The target is a Peptidase A2 domain-containing protein from Iris pallida.

Target sequence: MDLQDSACSGAMPNIVFTPQDMLIKTNLHDRPLYYTGYIGDVKVDRMHIDPGSSISIIPKGLLHHLRIPMHRLTPTSTAISGFNSGRSYPIGKIRLKYQIGDLQSEVTCYVIDADTSYNILLGRLWIHDYMIVPSTLHQYFKYVDKLGFVKTEFADIDPFKGVESYY

Starting binder sequence: MKEEIIKVFEFLAKNIGDPDFEKLYEKIKKVVENSSEEELFEKLEELLKEYAEKNGLKFESTKRGGIVIYTIKGIKNGKEVEYDLIINQ

The two are predicted to dock like this:
């Protein structure tokens, strides 16, 4: 039995967002939530937390960079409602372990063969599985860890620094 | 919602190229056109389970926060297959 299930059923902690906690001290920005984290011992930037996507996505080029062999992919025929596949569609899926700050997570990522502005897109299945409450305004997300504590992970200040022709 | 469900099954039917899945797609269109939204997903699941059983495949259903995921997987004609249908409610 999961200890968090017993402890959390009637006493989930409040998650509070205050103006004092905003990473950018103005509402006059349009920055998406980008993070730097790890897959294994490899540092990966431009992890986009996107509540507008149901699924998590990883471009094939990143798997090559991580030296993850293609036999680790589960080939799938995938159809997603509302997904605009005019340019490409998933060629398979892979379950990967991620580290973002203190958050360790495991997520099924759908693999696409296309160039993207992100290295990883993390969608609602991941957001909800890990009790993540993201705030683009505040430029952080909060979640409840396994011990029942509210944790905050701040987004990257400059996720595209020095990047014009790569990623 | 009904339009998106038809599009999802149409896309899979086209890309899988399996005559039995084409037959499933035709049944799905009729169910979507003739069913209330309350009974729609129950009927879709029934048809998917029927297809999986007839073809010796496993059917899995997961519902999470307004997302429904149907997975049909196994071995068909000596070949590993896995079909994922992801429907946003």
């Amino acid at each position: 039995m999961d200890l968090q299930d017993s402890a959390c059923s009637g006493a989930m902690p409040n998650i509070v967002f205050t103006p004092q906690d905003m990473l950018i001290k103005t509402n006059l920005h349009d920055r998406p939530l980008y993070y730097t984290g790890y897959i294994g011992d490899v540092k990966v930037d431009r992890m986009h937390i996107d509540p507008g996507s149901s699924i998590s996505i990883i471009p094939k080029g990143l798997l090559h960079h991580l030296r993850i062999p293609m036999h680790r992919l589960t080939p799938t025929s995938t159809a997603i409602s509302g997904f605009n596949s005019g340019r490409s569609y998933p060629i398979g899926k892979i379950r990967l372990k991620y580290q973002i700050g203190d958050l360790q997570s495991e997520v099924t990522c759908y693999v696409i063969d296309a160039d993207t502005s992100y290295n990883i897109l993390l969608g609602r299945l991941w957001i909800h599985d890990y009790m993540i409450v993201p705030s683009t305004l505040h430029q952080y997300f909060k979640y409840v860890d396994k011990l029942g504590f509210v944790k905050t992970e701040f987004a990257d200040i400059d996720p595209f620094k020095g990047v014009e022709s790569y990623y | 919602m009904k339009e998106e469900i038809i599009k999802v099954f149409e896309f899979l039917a086209k890309n899988i190229g399996d005559p039995d899945f084409e037959k499933l797609y035709e049944k799905i269109k009729k169910v979507v056109e003739n069913s209330s939204e309350e009974e729609l997903f129950e009927k879709l699941e029934e048809l998917l389970k029927e297809y999986a059983e007839k073809n010796g495949l496993k059917f899995e259903s997961t519902k999470r926060g307004g997302i429904v995921i149907y997975t049909i997987k196994g071995i068909k004609n000596g070949k590993e297959v896995e079909y994922d249908l992801i429907i946003n409610q």

Every structure and binding effect we discuss is computed rather than measured.

## Variant 1: L12V+I69W

Once L12V+I69W is introduced, the predicted interaction between binder and target weakens sharply. In the parent sequence, our best design so far, L12 on the first helix rests against target S77, T78 and A79, while I69 on the second strand meets target L125. Valine may fall short and tryptophan may crowd its neighbours, but the variant has no reliable bound structure to tell us.

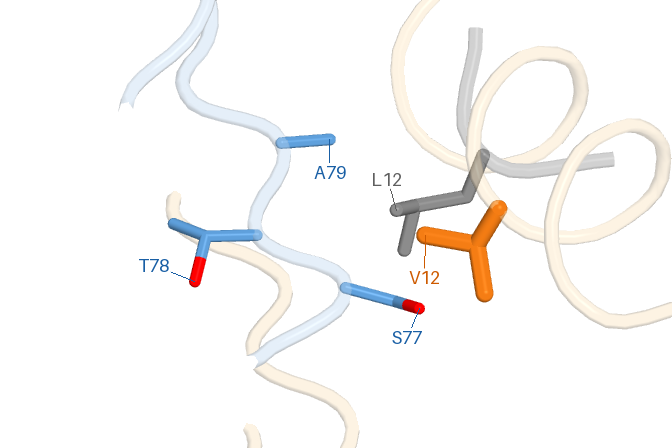
Here is L12V, with the old side chain gray, the new one orange, and target S77, T78 and A79 blue. These views use one predicted model apiece and draw its polar contacts as dashes; the text goes by what most predictions agree on, which may be fewer bonds.

## Variant 2: F11H+I86K

If F11H+I86K goes ahead, the parent sequence is expected to be by far the better binder. Its helix residue F11 touches target A79 and Y89, and I86, on the third strand, nestles among target I55, I80 and Y110. The variant's placement is uncertain, but burying a charge in that hydrophobic patch is probably costly.

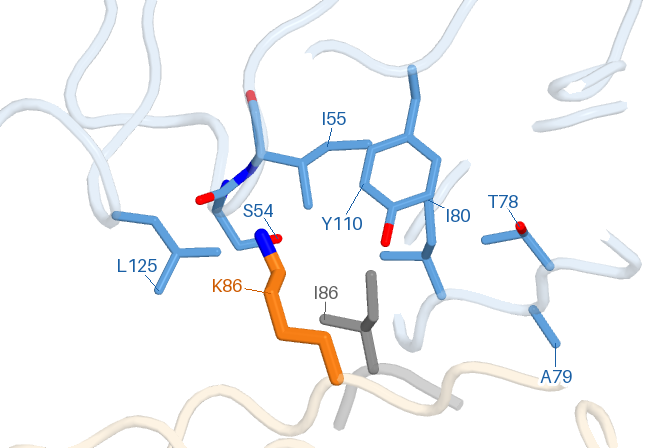
I86K is laid onto the parent's pose near target I55, I80 and Y110.

## Variant 3: D84H+N88I

Next to the parent sequence, the D84H+N88I variant is predicted to bind far worse. On the parent's third strand, D84 forms a salt bridge with target K93 and a hydrogen bond with target Y110, while N88 hydrogen-bonds to target S81 and R124. No clear complex emerges, perhaps because histidine lacks the negative charge and isoleucine's side chain cannot hydrogen-bond.

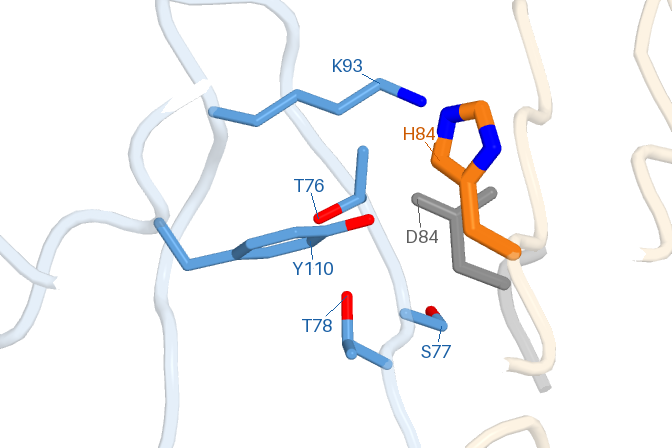
D84H is superimposed on the parent's pose beside target K93 and Y110.

## Variant 4: L12V+I86K

Should the binder carry L12V+I86K, its predicted affinity will fall steeply. We have met both mutations, though neither alone. With no dependable pose, we can only suspect a shorter reach toward target S77 to A79, a charge against hydrophobic target I55 and I80, or both.

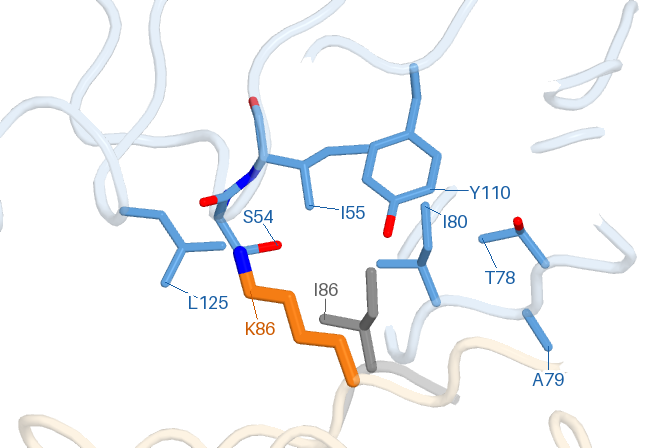
We see I86K on the parent's pose, with target I55, I80 and Y110.

## Variant 5: E82V+D84A

Once E82V+D84A is introduced, the modelled interaction becomes much weaker. The parent's third strand pairs, backbone to backbone, with target S77, A79 and S81, and its E82 and D84 both form salt bridges with target K93. The variant removes both acids and cannot be placed reliably, which suggests that backbone pairing needs side-chain support.

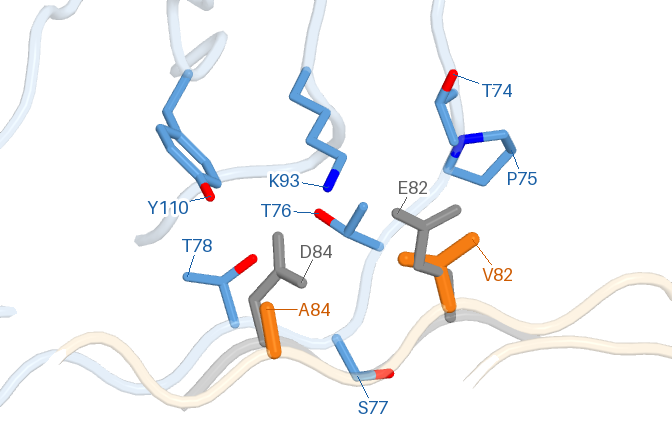
E82V+D84A is overlaid on the parent's pose near target T76, K93 and Y110.

## Variant 6: F11V+L12M

If F11V+L12M goes ahead, the parent sequence is predicted to be outperformed. On the helix, V11 still touches target A79 and Y89, and M12 still lies along target S77, T78 and A79. Nearby, binder D84 shifts its packing from target T78 to T76, which binder E82 releases. Flexible methionine may fit the target strand more comfortably, but such similar contacts don't explain the gain. We carry both mutations forward.

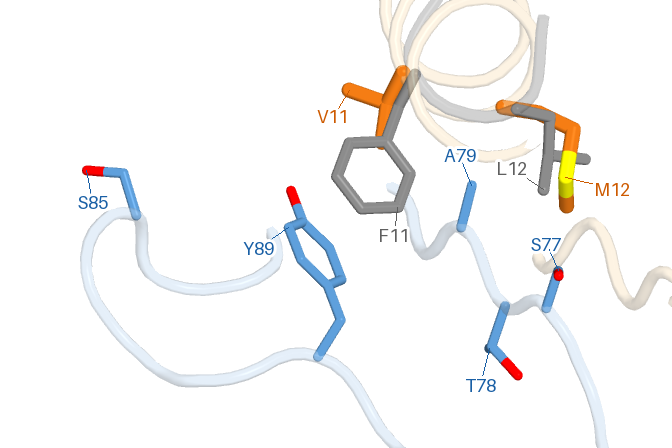
F11V+L12M appears with target S77, T78, A79 and Y89.

## Variant 7: M12K+D84Y

Next to the new parent sequence, the M12K+D84Y variant binds far worse in the prediction. Lysine brings a charge to where methionine covers target S77 to A79, and bulky, neutral tyrosine replaces an acid paired with target K93. Either could explain why no convincing complex appears.

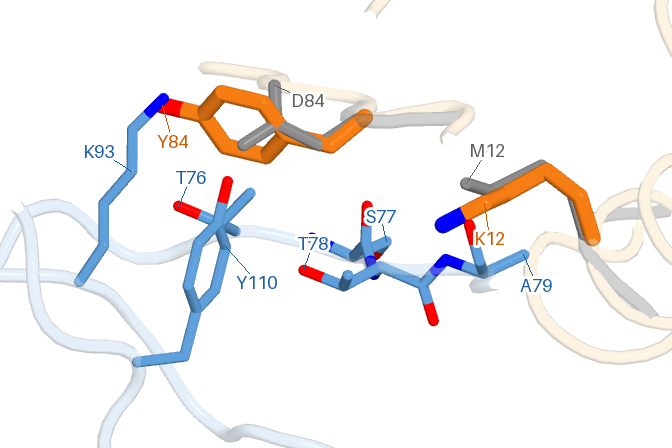
M12K+D84Y is laid onto the parent's pose by target S77 to A79, K93 and Y110.

## Variant 8: E82R+Y83R

Should the binder carry E82R+Y83R, its computed affinity will drop a long way. On the third strand, Y83 only grazes target S77, but E82 pairs with target K93. Arginines here plausibly turn attraction into repulsion, although the variant's binding geometry is unresolved.

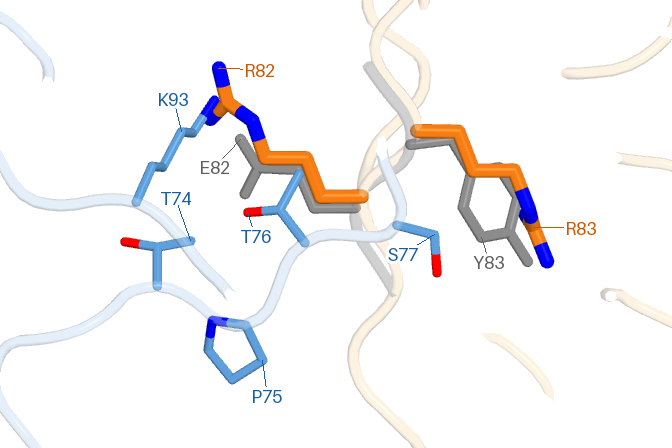
E82R+Y83R is shown on the parent's pose near target T76, S77 and K93.

## Variant 9: R64K+I72L

Once R64K+I72L is introduced, the predicted interaction strengthens. On the first strand, K64 keeps arginine's contact with target L125 and its salt bridge to target D129, and now also packs against that aspartate. Position 72, on the second strand, has no lasting target contact before or after. Elsewhere, binder E4, E82 and Y83 gain packing with target S81, T76 and S77 respectively, while binder D84 leaves T76. Lysine may fit the target helix better, or leucine may adjust the binder's fold. Both mutations stay.

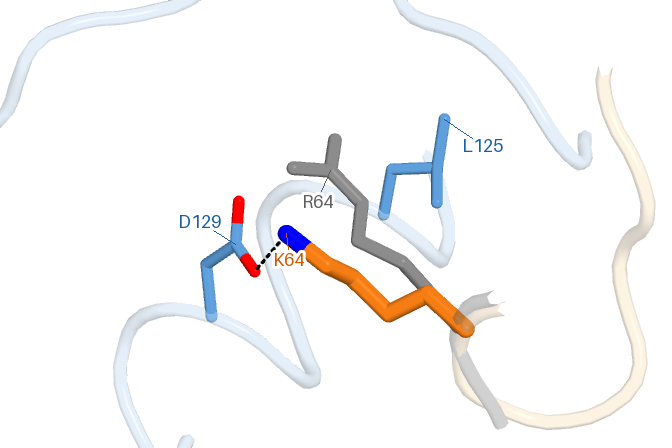
Here R64K is drawn with target L125 and D129.

## Variant 10: V8A+K64R

If V8A+K64R goes ahead, the parent sequence will be much the better binder, by prediction. Its helix residue V8 touches target A79, I80 and S81, whereas alanine misses I80. Arginine keeps the salt bridge to target D129 but loses the packing there. Binder V11 also leaves target A79, and binder N88 loses a hydrogen bond to target S81. Since earlier parents have R64, I suspect the smaller alanine, but the pair cannot prove that.

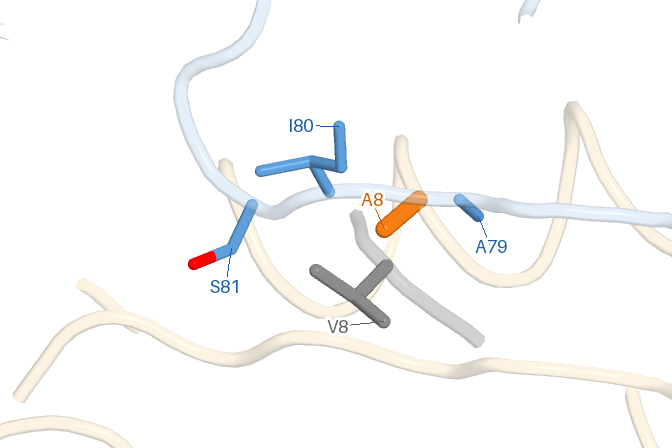
V8A is seen beside target A79, I80 and S81.

## Variant 11: V8I+M12H

Next to the parent sequence, the V8I+M12H variant is expected to bind much worse. I8 keeps valine's partners, and H12 keeps methionine's while adding hydrogen bonds to target S77 and the backbone of A79. Binder V11 loses target A79, perhaps because the helix shifts, but the contacts hardly account for so large a loss.

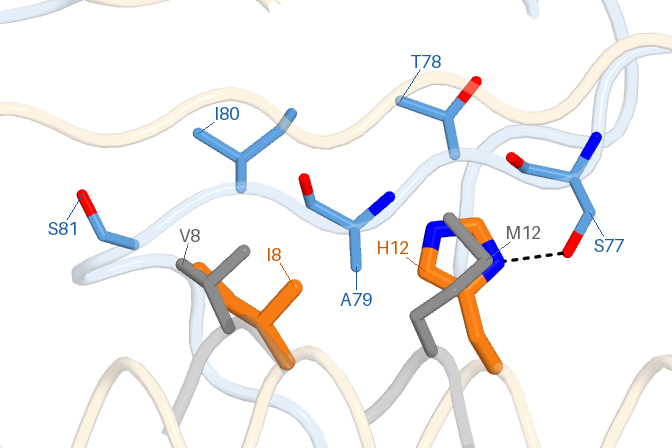
V8I+M12H appears along target S77 to S81.

## Variant 12: I86V+N88H

Should the binder carry I86V+N88H, its modelled affinity will fall sharply. V86 preserves the backbone pairing and still touches target I80, but no longer reaches target I55 or Y110. H88 trades a hydrogen bond with target R124 for one with target S54, while the backbone of binder G65 picks up R124. An underfilled hydrophobic patch is a plausible cause, though histidine may contribute.

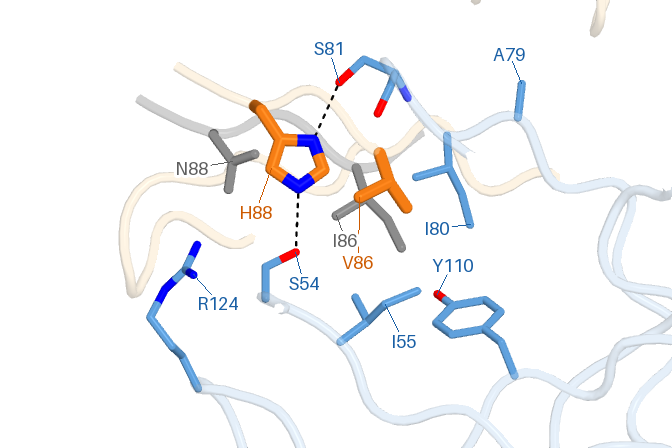
I86V+N88H is drawn with target S54, I55, I80, Y110 and R124.

## Variant 13: E82V+I86E

Once E82V+I86E is introduced, the computed interaction weakens greatly. Valine cannot form the salt bridge to target K93, and glutamate brings a charge toward target I55, I80 and Y110. There is no trustworthy pose, but alongside I86K, this suggests that the patch disfavors either charge.

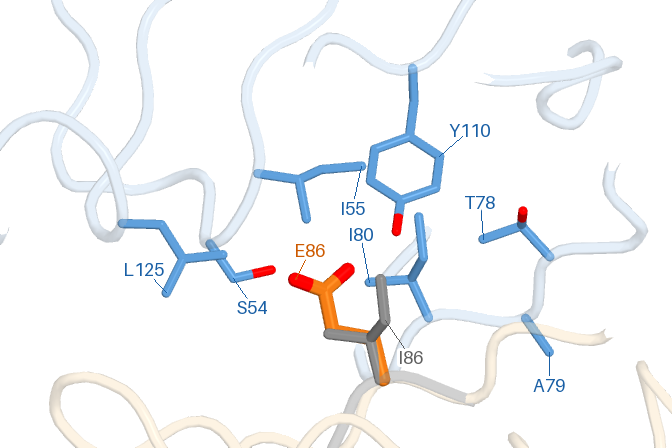
I86E is overlaid on the parent's pose among target I55, I80 and Y110.

## Variant 14: G65A+I67V

If G65A+I67V goes ahead, we expect the parent sequence to be outperformed. Its loop residue G65 merely brushes target H128, whereas alanine packs against target R124, L125 and H128 and hydrogen-bonds to R124 through its backbone. On the second strand, V67 retains isoleucine's contacts with target S54 and L125. Binder N88 switches from target R124 to S54, binder E82 adds packing against target K93, and binder E4 leaves target S81. Alanine's methyl group may fill a gap, though we cannot separate its effect from valine's. Both join the parent sequence.

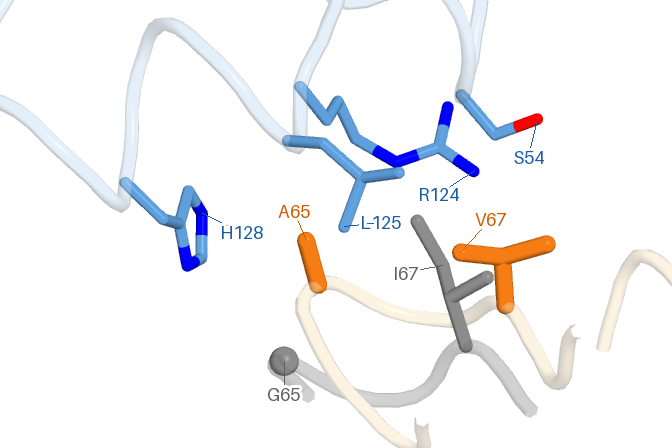
G65A+I67V is shown with target S54, R124, L125 and H128.

## Variant 15: E82L+D84H

Next to this parent sequence, the E82L+D84H variant is predicted to bind far worse. Both acids facing target K93 are gone, including the aspartate that hydrogen-bonds to target Y110. As with E82V+D84A, no well-defined complex results, consistent with a need for negative charge here.

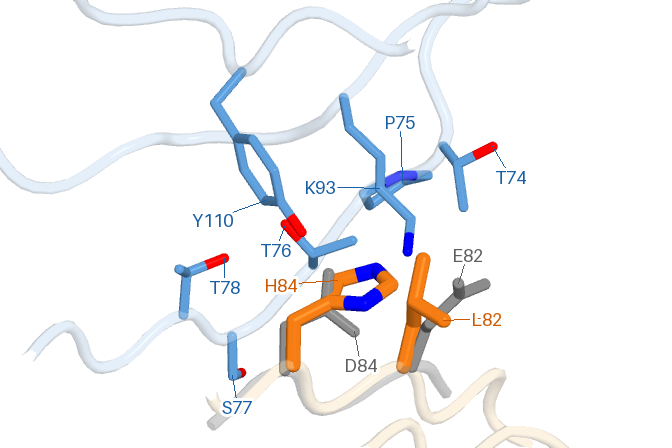
E82L+D84H is superimposed on the parent's pose by target T76, K93 and Y110.

## Variant 16: A65D+D84H

Should the binder carry A65D+D84H, its expected affinity will plunge. Aspartate puts a charge where alanine fits against target R124, L125 and H128, and histidine again removes an acid from target K93. Either may hurt, and the pose is too uncertain to say which.

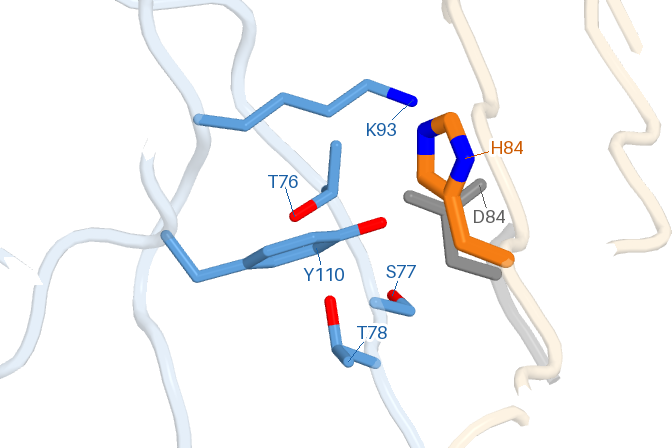
We see D84H on the parent's pose with target T78, K93 and Y110.

## Variant 17: A65G+I69R

Once A65G+I69R is introduced, the predicted interaction weakens markedly. Glycine gives up alanine's contacts with the target helix, only skimming H128. Binder I69 lightly touches target I55, Y110 and L125, whereas arginine puts a positive charge near target K93. Lost packing and repulsion probably outweigh binder D84's added contacts with target T76 and T78.

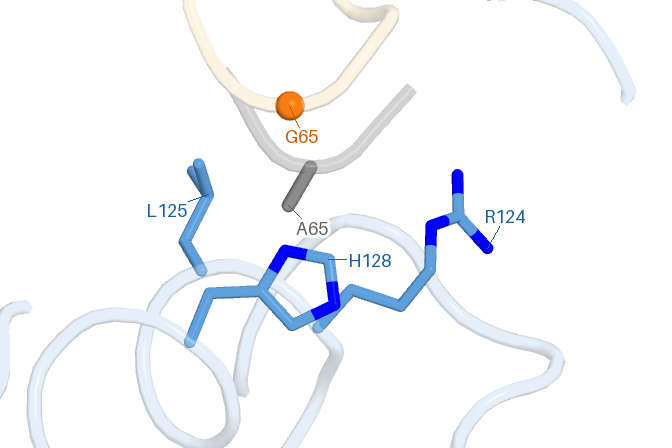
A65G appears beside target R124, L125 and H128.

## Variant 18: E82H+I87S

If E82H+I87S goes ahead, the parent sequence is predicted to remain by far the better binder. H82 keeps the contact with target T76 and the backbone pairing with target S77, but offers target K93 a hydrogen bond in place of a salt bridge. Further along the strand, position 87 scarcely meets target S81 either way, although binder N88 rearranges its hydrogen bonds. The missing charge is a likely cause, and serine may also destabilize the strand.

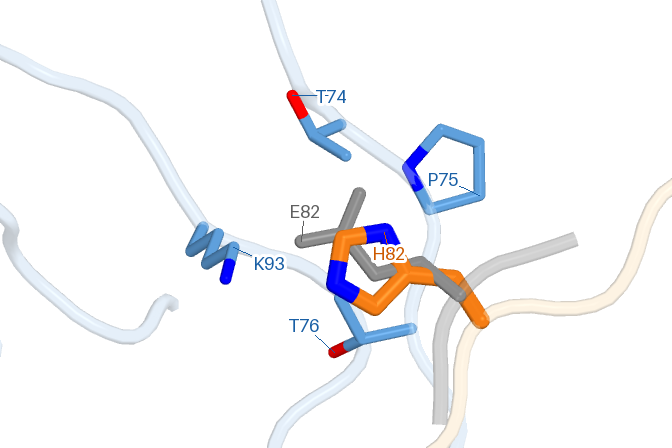
E82H is drawn with target T76 and K93.

## What the target wants

The best design is variant 14, which carries F11V+L12M+R64K+G65A+I67V+I72L and is predicted to bind far better than the start.

Final sequence: MKEEIIKVFEVMAKNIGDPDFEKLYEKIKKVVENSSEEELFEKLEELLKEYAEKNGLKFESTKKAGVVIYTLKGIKNGKEVEYDLIINQ

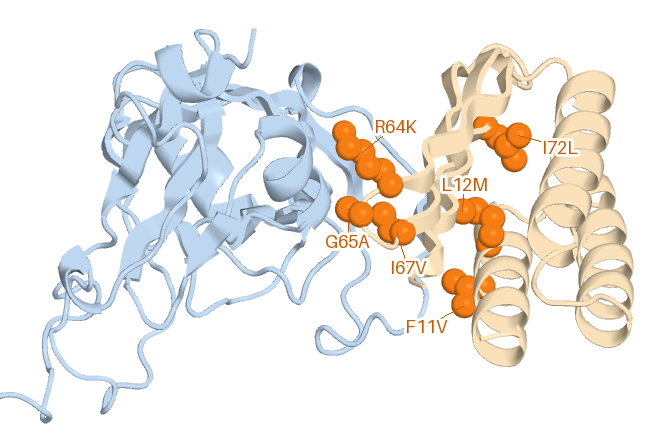
The whole final complex has the target pale blue, the binder pale orange, and side chains that differ from the start as orange spheres.

Because mutations always come in pairs here, each position's preference is an inference. The predictions favor a binder strand paired with target S77 to S81. It presents the acids E82 and D84 to target K93, a full-sized hydrophobic I86 to target I55, I80 and Y110, and a polar N88 to target S54 and S81.

On the binder's helix, they favor nonpolar V8, V11 and M12 over the same target strand. Toward the target's helix, they favor a positive K64 for target D129, a compact A65 against target R124, L125 and H128, and a modest hydrophobic V67 beside target L125.

They argue against removing either acid, charging or shrinking position 86, trimming position 8, making position 12 polar, or placing positive charge near target K93.